Shaping a nanobody against a polyketide cyclase family protein

A protein surface rich in aromatic and aliphatic side chains poses a problem of fit: burying it releases ordered water, but gaps, clashes and stranded charges can cancel the gain. The target here, an Amycolatopsis protein annotated as polyketide cyclase / dehydrase and lipid transport, presented such a surface, with a few charged residues among the nonpolar ones. All structures and effects described here were computed rather than measured, by comparing predicted interfaces.

Target sequence, possibly one domain of the protein: MLAEAAGVVPRPPDEVFERLRGWLTAGGHPMRMDVDADRGFVAVQGGWWYRGEYRVTADPAGSRVEHRVVNAAEWGRWGVPLANRFFLGYREKVAAGFAGLLRELGGPE

Starting nanobody: QVQLVESGGGLVQAGGSLRLSCAASGRTFSTELLGWFRQAPGKEREFVAAILVSDGGPYYADSVKGRFTISRDNAKNTVYLQMNSLKPEDTAVYYCAAFPPILSRGGFGGKDYWGQGTQVTVSS

In silico complex, binder last:
Amino acid sequence: MLAEAAGVVPRPPDEVFERLRGWLTAGGHPMRMDVDADRGFVAVQGGWWYRGEYRVTADPAGSRVEHRVVNAAEWGRWGVPLANRFFLGYREKVAAGFAGLLRELGGPE
Amino acid sequence: QVQLVESGGGLVQAGGSLRLSCAASGRTFSTELLGWFRQAPGKEREFVAAILVSDGGPYYADSVKGRFTISRDNAKNTVYLQMNSLKPEDTAVYYCAAFPPILSRGGFGGKDYWGQGTQVTVSS
């Protein structure tokens, strides 16, 4: 696991989950998507190393959204010099990006 | 949207050279990693070379180090791969890929962009 983040969105879980799926498919270049709607789970996997996992569950203030980033490379090993530089500050970058996603998931219209 | 278009592939004799180009079209986007990958028939796709935007430095797979050079021209929004001393083992479809920063608008979650690929064939 390379990074994780979590937060609360003031909307019902089913609505948050559908908004999240829409956000993950936006932009017209879909990644592989694994969905288990009964568990509120969705994951997207890029063409190389990236796997982003999300879980949406009920919370007293709306929905809890959990996010994990995993290295899922099945091919193409990272060179150590590139990996050390690319993943520098990665946890902080994921946390900041996730905070932005939460604002969009909870935003009006 | 964003499209990556590779060009410059072809048939070349072993020992020869080719220069691949990757042009980004569509709206401007921020990118953290720009790279070249390749896939030979019946094999898994593999990393070839990349530019990490934050430090400007090139990174290469060991199999191409010393023979290939990656570069970019920001004014043309284009990435190049100069391939020298080509070997039959370099035969593959070469793909350009872009990996935006986590924080980029519309790019959250590590969304990546890939070109359609350009064929490179190295004959013995």

Numbering is sequential along each chain, with no antibody scheme. Every substitution belongs to the binder and was made on the best design so far.

At the start, binder framework residues F37, E44 and R45 lay against target W75. CDR1 and CDR2 covered target L82, R85 and F86, while CDR3 reached toward target W23, Y50 and Y90.

The first trial combined L52G, I102T, F108R and G109I, and the predicted verdict was reduced binding. No reliable complex emerged, so the set was dropped. Binder L52 had covered target L82, R85 and F86, I102 had met target Y90 and V94, and F108 had lain among target W23, Y54 and L101. Shrinking these side chains or making them polar plausibly sacrificed nonpolar burial.

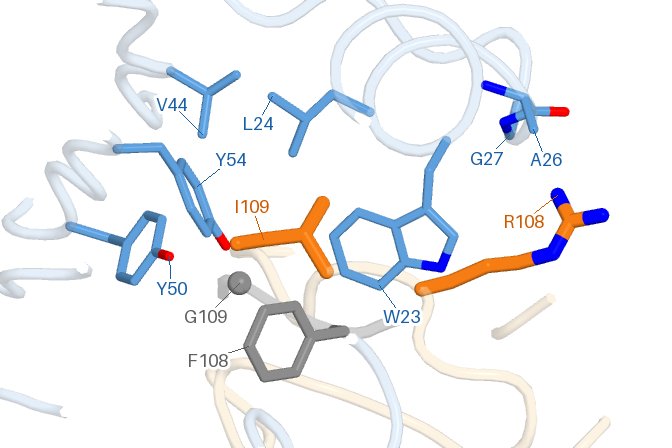
F108R and G109I near target W23, Y50 and Y54, with old side chains gray, new ones orange and target residues blue. In every panel, a dashed line is a polar contact in that particular model; some don't hold up in repeat predictions, and the text doesn't count them.

L52I, S104R and F108A appeared to have essentially no effect on predicted binding, and were not kept. Binder I52 preserved the leucine's contacts, and R104 only grazed the target. A108 gave up target Y54, G97 and L101 but retained W23 and made a backbone hydrogen bond to Y50. The large ring thus seemed dispensable in this combination.

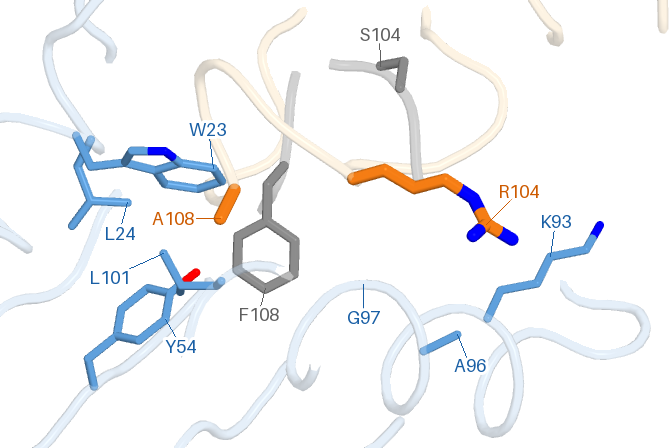
F108A and S104R near target W23, Y54 and L101.

With L33R, G109I and G110A, modelled binding worsened, and the set was discarded without a trustworthy structure. Binder L33 had rested against target W48 and F86, where a charge would probably be costly to bury. Replacing the two glycines may also have restricted the loop near target Y50.

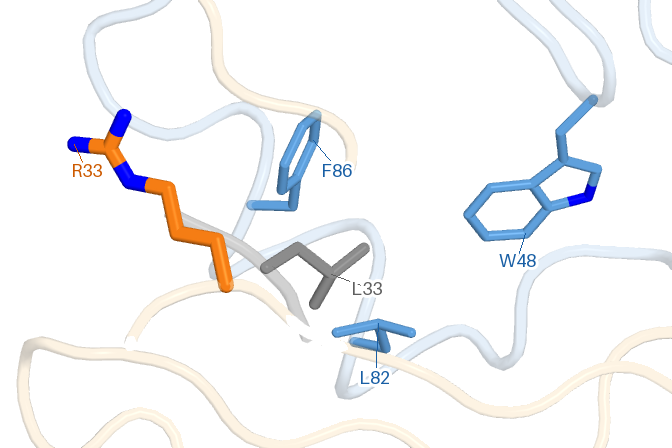
L33R, overlaid on the earlier pose, near target W48, L82 and F86.

Given F99L, G106F, G110A and K111A, affinity was expected to decrease, so these too were dropped. Binder F99 had touched target W48, K111 had touched target M31, and both glycines had skimmed the surface. The variant could not be placed with confidence, leaving the cause unresolved.

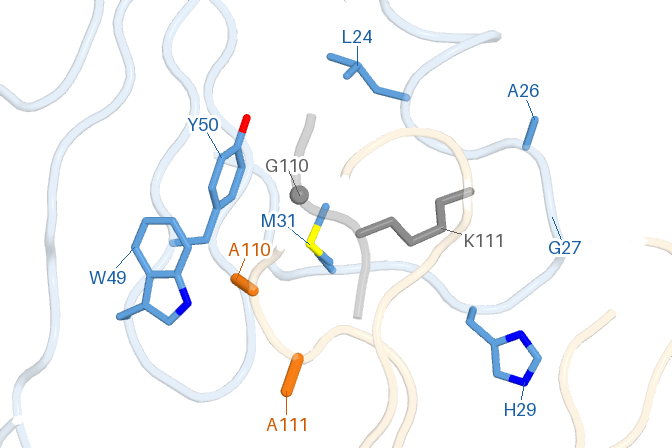
K111A and G110A, overlaid on the earlier pose, near target H29, M31 and Y50.

For S54R, S104F and G109Y, the computed verdict was improved binding, and this became the best design so far. Binder Y109 kept the backbone hydrogen bond to target Y50 and added contact with target Y90, while binder E32 gained a salt bridge to target K93. F104 found no steady partner, and R54 sat near the like charge of target K93. The added aromatic contact was a plausible contributor, though it was not tested alone.

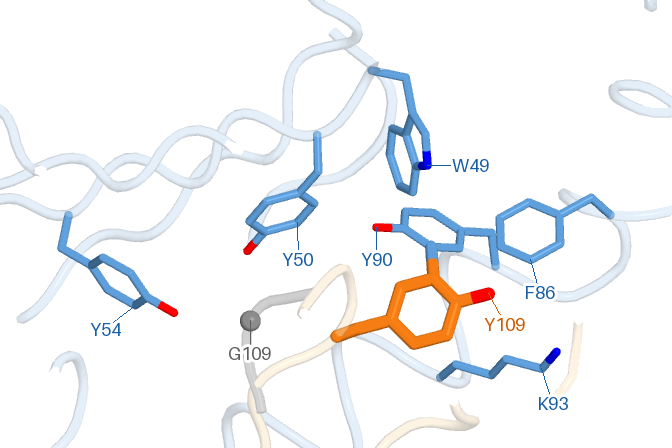
G109Y near target Y50, F86 and Y90.

L33R, G106R and Y109F appeared to impair predicted binding severely, gave no dependable pose and were rejected. Phenylalanine removed only the hydroxyl from binder Y109, whose hydrogen bond used the backbone. The arginines were therefore likelier suspects, particularly at binder position 33, where leucine had covered target L82 and F86.

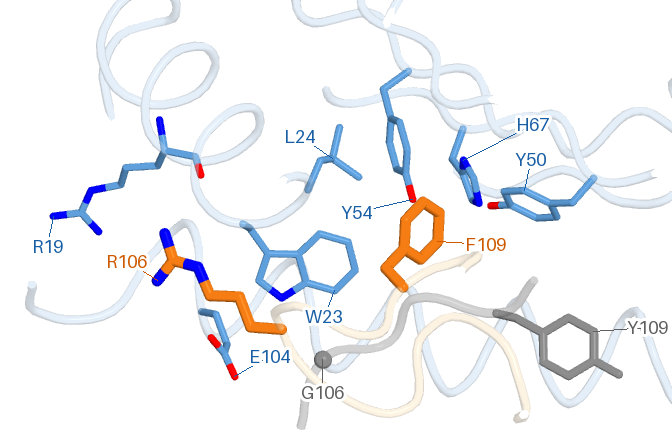
Y109F and G106R, overlaid on the earlier pose, near target W23, Y50 and E104.

With P101F, F108L and K111L, modelled binding improved greatly, and all three were carried forward. The pose shifted. Where proline had made no steady contact, binder F101 met target W49, F86, F87 and Y90. L108 moved to target Y90, K93 and V94, leaving binder Y109 to take over target L24, M31, V44 and Y50. L111 lay against target H29, without the lysine's hydrogen bond. Broader nonpolar burial apparently outweighed this loss and that of the binder E32 salt bridge.

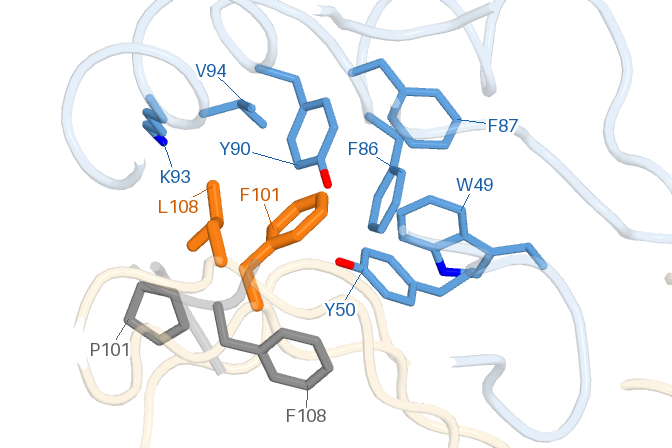
F108L and P101F near target W49, F86, Y90 and V94.

After A50V, Y109M and L111G, affinity was predicted to fall, and the set was not kept. Binder V50 gained firmer contact with target L82, but M109 left target V44 and Y50, and G111 had no side chain to cover target H29. The pose shifted, separating binder L33 and F47 from target W78, which may have outweighed the local gain.

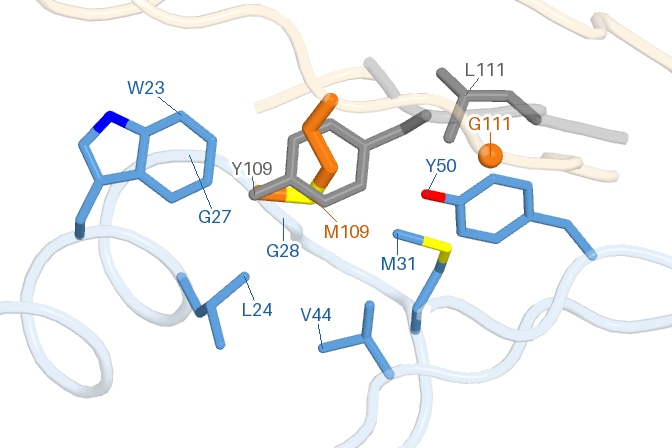
Y109M and L111G near target L24, M31 and Y50.

The predicted verdict on R54G, F99Y, L108P and Y109I was sharply reduced binding, and they were discarded. In another shifted pose, binder P108 faced target L24 and Y50 while I109 faced target K93 and V94, roughly exchanging partners. Y99 lost target W78 and F86, and G54 hardly reached target R85. Proline's constrained backbone may have helped force this rearrangement.

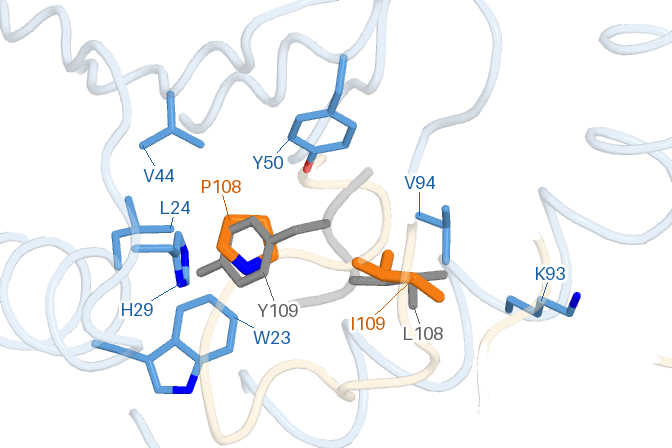
L108P and Y109I near target L24, Y50, K93 and V94.

G57S, F99L, P100A and G107I appeared to improve predicted binding, giving a new best design so far. Binder G107 had only brushed target Y54, whereas I107 nestled against target W23, L24 and L101. L99 kept the phenylalanine's partners, target W48, W78 and F86, while S57 and A100 made no steady contact. Binder R105 gained a salt bridge to target E104, and binder R54 and Y109 gained hydrogen bonds to the target backbone. Filling the nonpolar patch was an attractive explanation, though not an isolated one.

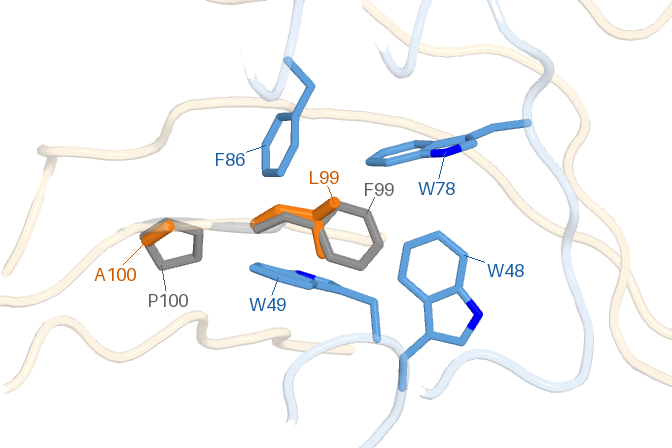
F99L and P100A near target W48, W78 and F86.

With D55F, Y59F, G106D and D112F, modelled binding worsened greatly, no credible complex formed, and the set was dropped. Binder D55 had paired with target R85, and D112 had hydrogen-bonded to the backbone of target G47 and W48. Phenylalanine side chains could supply neither interaction, a likely cost even on so nonpolar a surface.

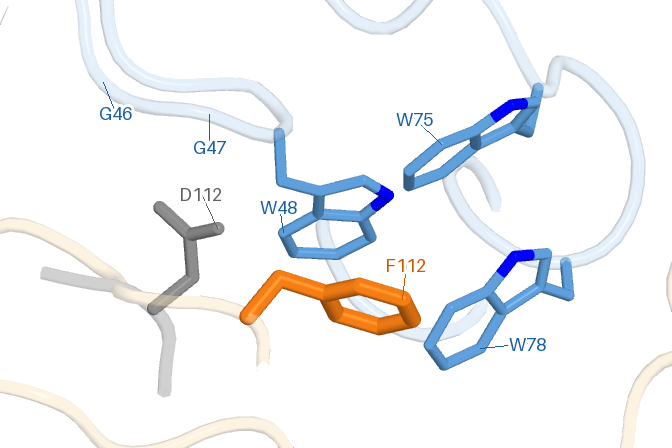
D112F near target G46, G47 and W48.

Given L52K, R105N, L108I and G110D, affinity was expected to drop steeply, and none was retained. The pose was too uncertain to read. Lysine put a positive charge where binder L52 had touched target R85, and aspartate put a negative one where binder G110 had skirted target W49 and Y50. N105 also removed the charge that had paired with target E104.

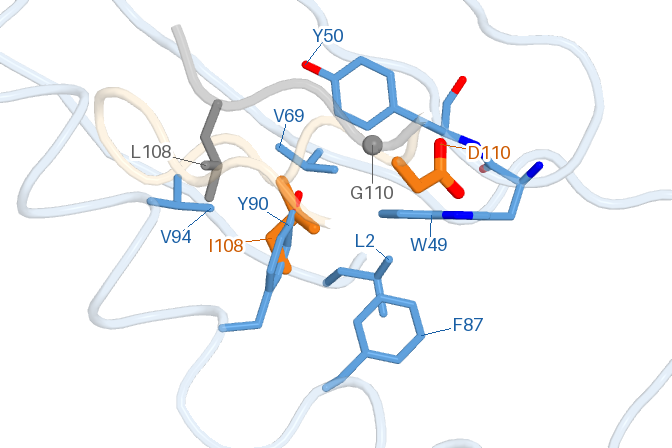
L108I and G110D, overlaid on the earlier pose, near target W49, Y50 and Y90.

For D55N, R105Q and Y109S, the computed verdict was much weaker binding, and they were rejected. Binder N55 lost target R85, and Q105 stayed against target W23 but lost the salt bridge to E104. S109 touched target Y50, giving up H29, M31 and the hydrogen bond to L24. Neutral amides evidently did not preserve the ion pairs, although the lost ring could also have explained the result.

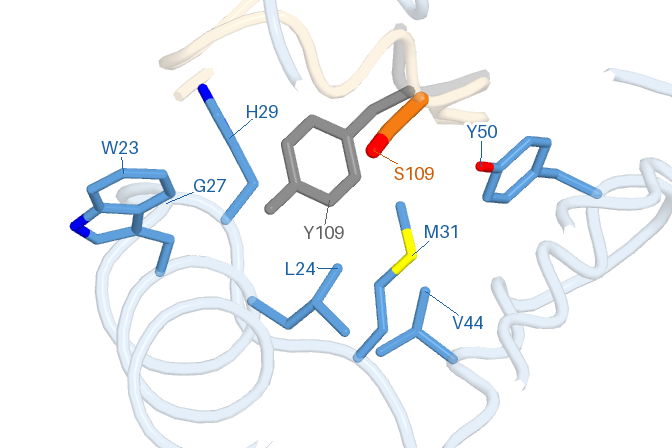
Y109S near target L24, H29, M31 and Y50.

I102V, I107Y and Y109M appeared to impair predicted binding greatly and were set aside. Binder V102 lost only a glancing contact. Y107 kept the isoleucine's partners and added target Y54 and a hydrogen bond to the backbone of target L24. M109 lost its own bond to that backbone but still covered target H29 and M31. The contacts did not explain so large a decline.

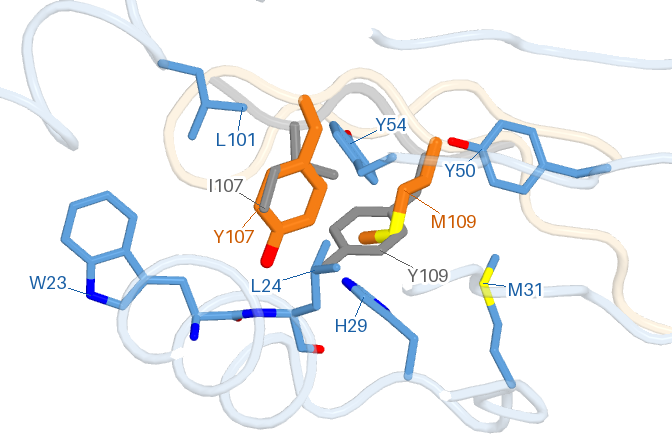
I107Y and Y109M near target W23, L24, M31 and Y54.

With L99F, G106L, I107T and Y109I, modelled binding worsened markedly, and the set was discarded. Binder F99 kept the same partners and L106 reached target W23, but the smaller, more polar T107 withdrew from target W23 and L101. I109 lost target H29 and the hydrogen bond to L24, and the binder R105 salt bridge disappeared. The added bulk apparently could not compensate.

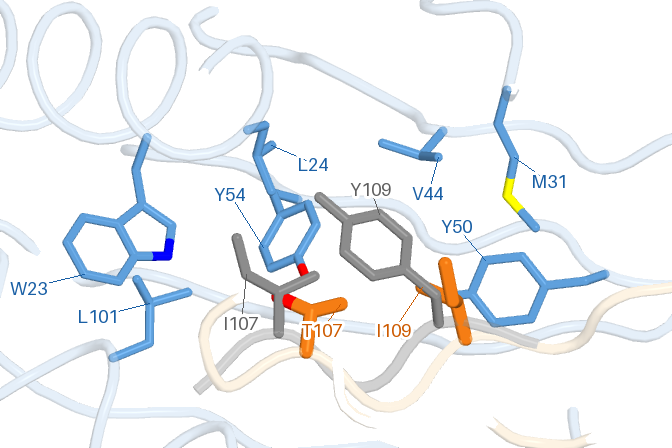
Y109I and I107T near target W23, L24, M31 and L101.

After Y59V, I107T, G110S and L111P, affinity was predicted to decrease, so they were not kept. Binder V59 still covered target P81 and L82, and S110 settled against target W49 and Y50. However, T107 lost target W23, P111 lost target H29, and the binder framework released target G76. Threonine again seemed to fill the patch less completely than isoleucine.

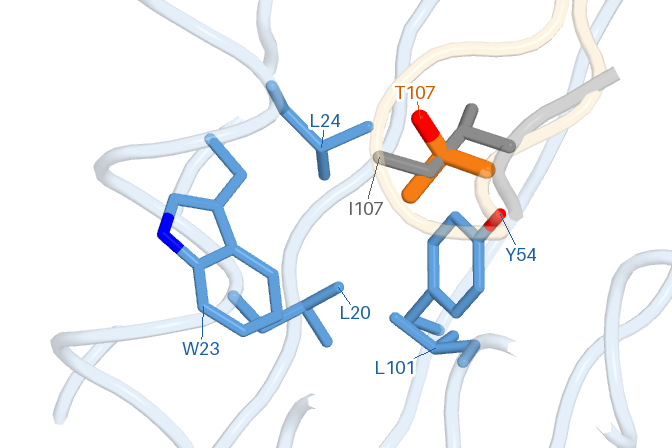
I107T near target W23, L24 and L101.

The predicted verdict on L52I, R54Q, G106L and D112M was greatly reduced binding, and they were dropped. Binder I52 lost target L82 and F86, while Q54 and M112 lost their predecessors' hydrogen bonds to the target backbone. L106 met target W23 as binder I107 lost it, suggesting competition for space. Since L52I had been tolerated earlier, its effect probably depended on context.

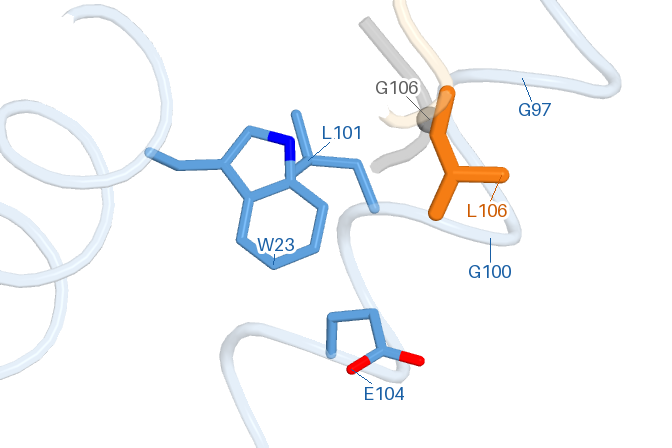
G106L near target W23, G100 and L101.

The overall best design came from the tenth trial and carried S54R, G57S, F99L, P100A, P101F, S104F, G107I, F108L, G109Y and K111L. It was predicted to bind far better than the start, with a confidently modelled interface.

Final sequence: QVQLVESGGGLVQAGGSLRLSCAASGRTFSTELLGWFRQAPGKEREFVAAILVRDGSPYYADSVKGRFTISRDNAKNTVYLQMNSLKPEDTAVYYCAALAFILFRGILYGLDYWGQGTQVTVSS

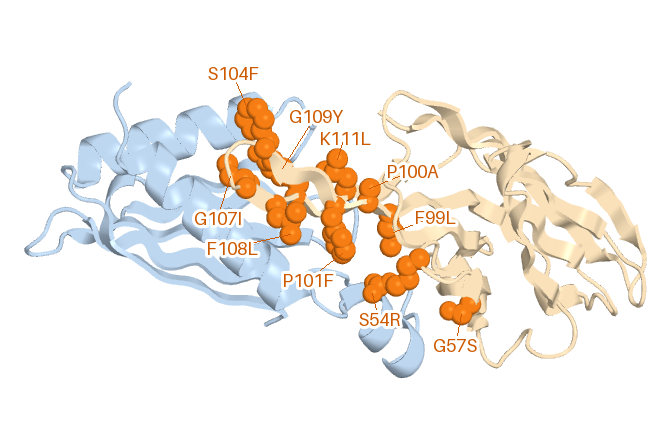
The final complex, with the target pale blue, the binder pale orange and side chains differing from the start as orange spheres.

The predictions favored a CDR3 that spread nonpolar side chains across the site: leucine at 99 against target W48, W78 and F86, phenylalanine at 101 against target W49, F86 and Y90, and isoleucine at 107 against target W23, L24 and L101. Leucine at 108 suited target Y90 and V94, while tyrosine at 109 and leucine at 111 covered target H29 and M31. Outside CDR3, the models favored keeping binder L33, F47, L52 and Y59 around target L82, and the framework against target W48 and W75.

They also favored specific polar partners: binder D55 for target R85, binder R105 for target E104, and binder R54 and D112 for the target backbone. The changes they disfavored included neutralizing those residues, adding charge at binder 33 or 52, and replacing the glycines at binder 106 and 110 or the tyrosine at 109. Because substitutions always came in groups, these preferences remain inferences about combinations.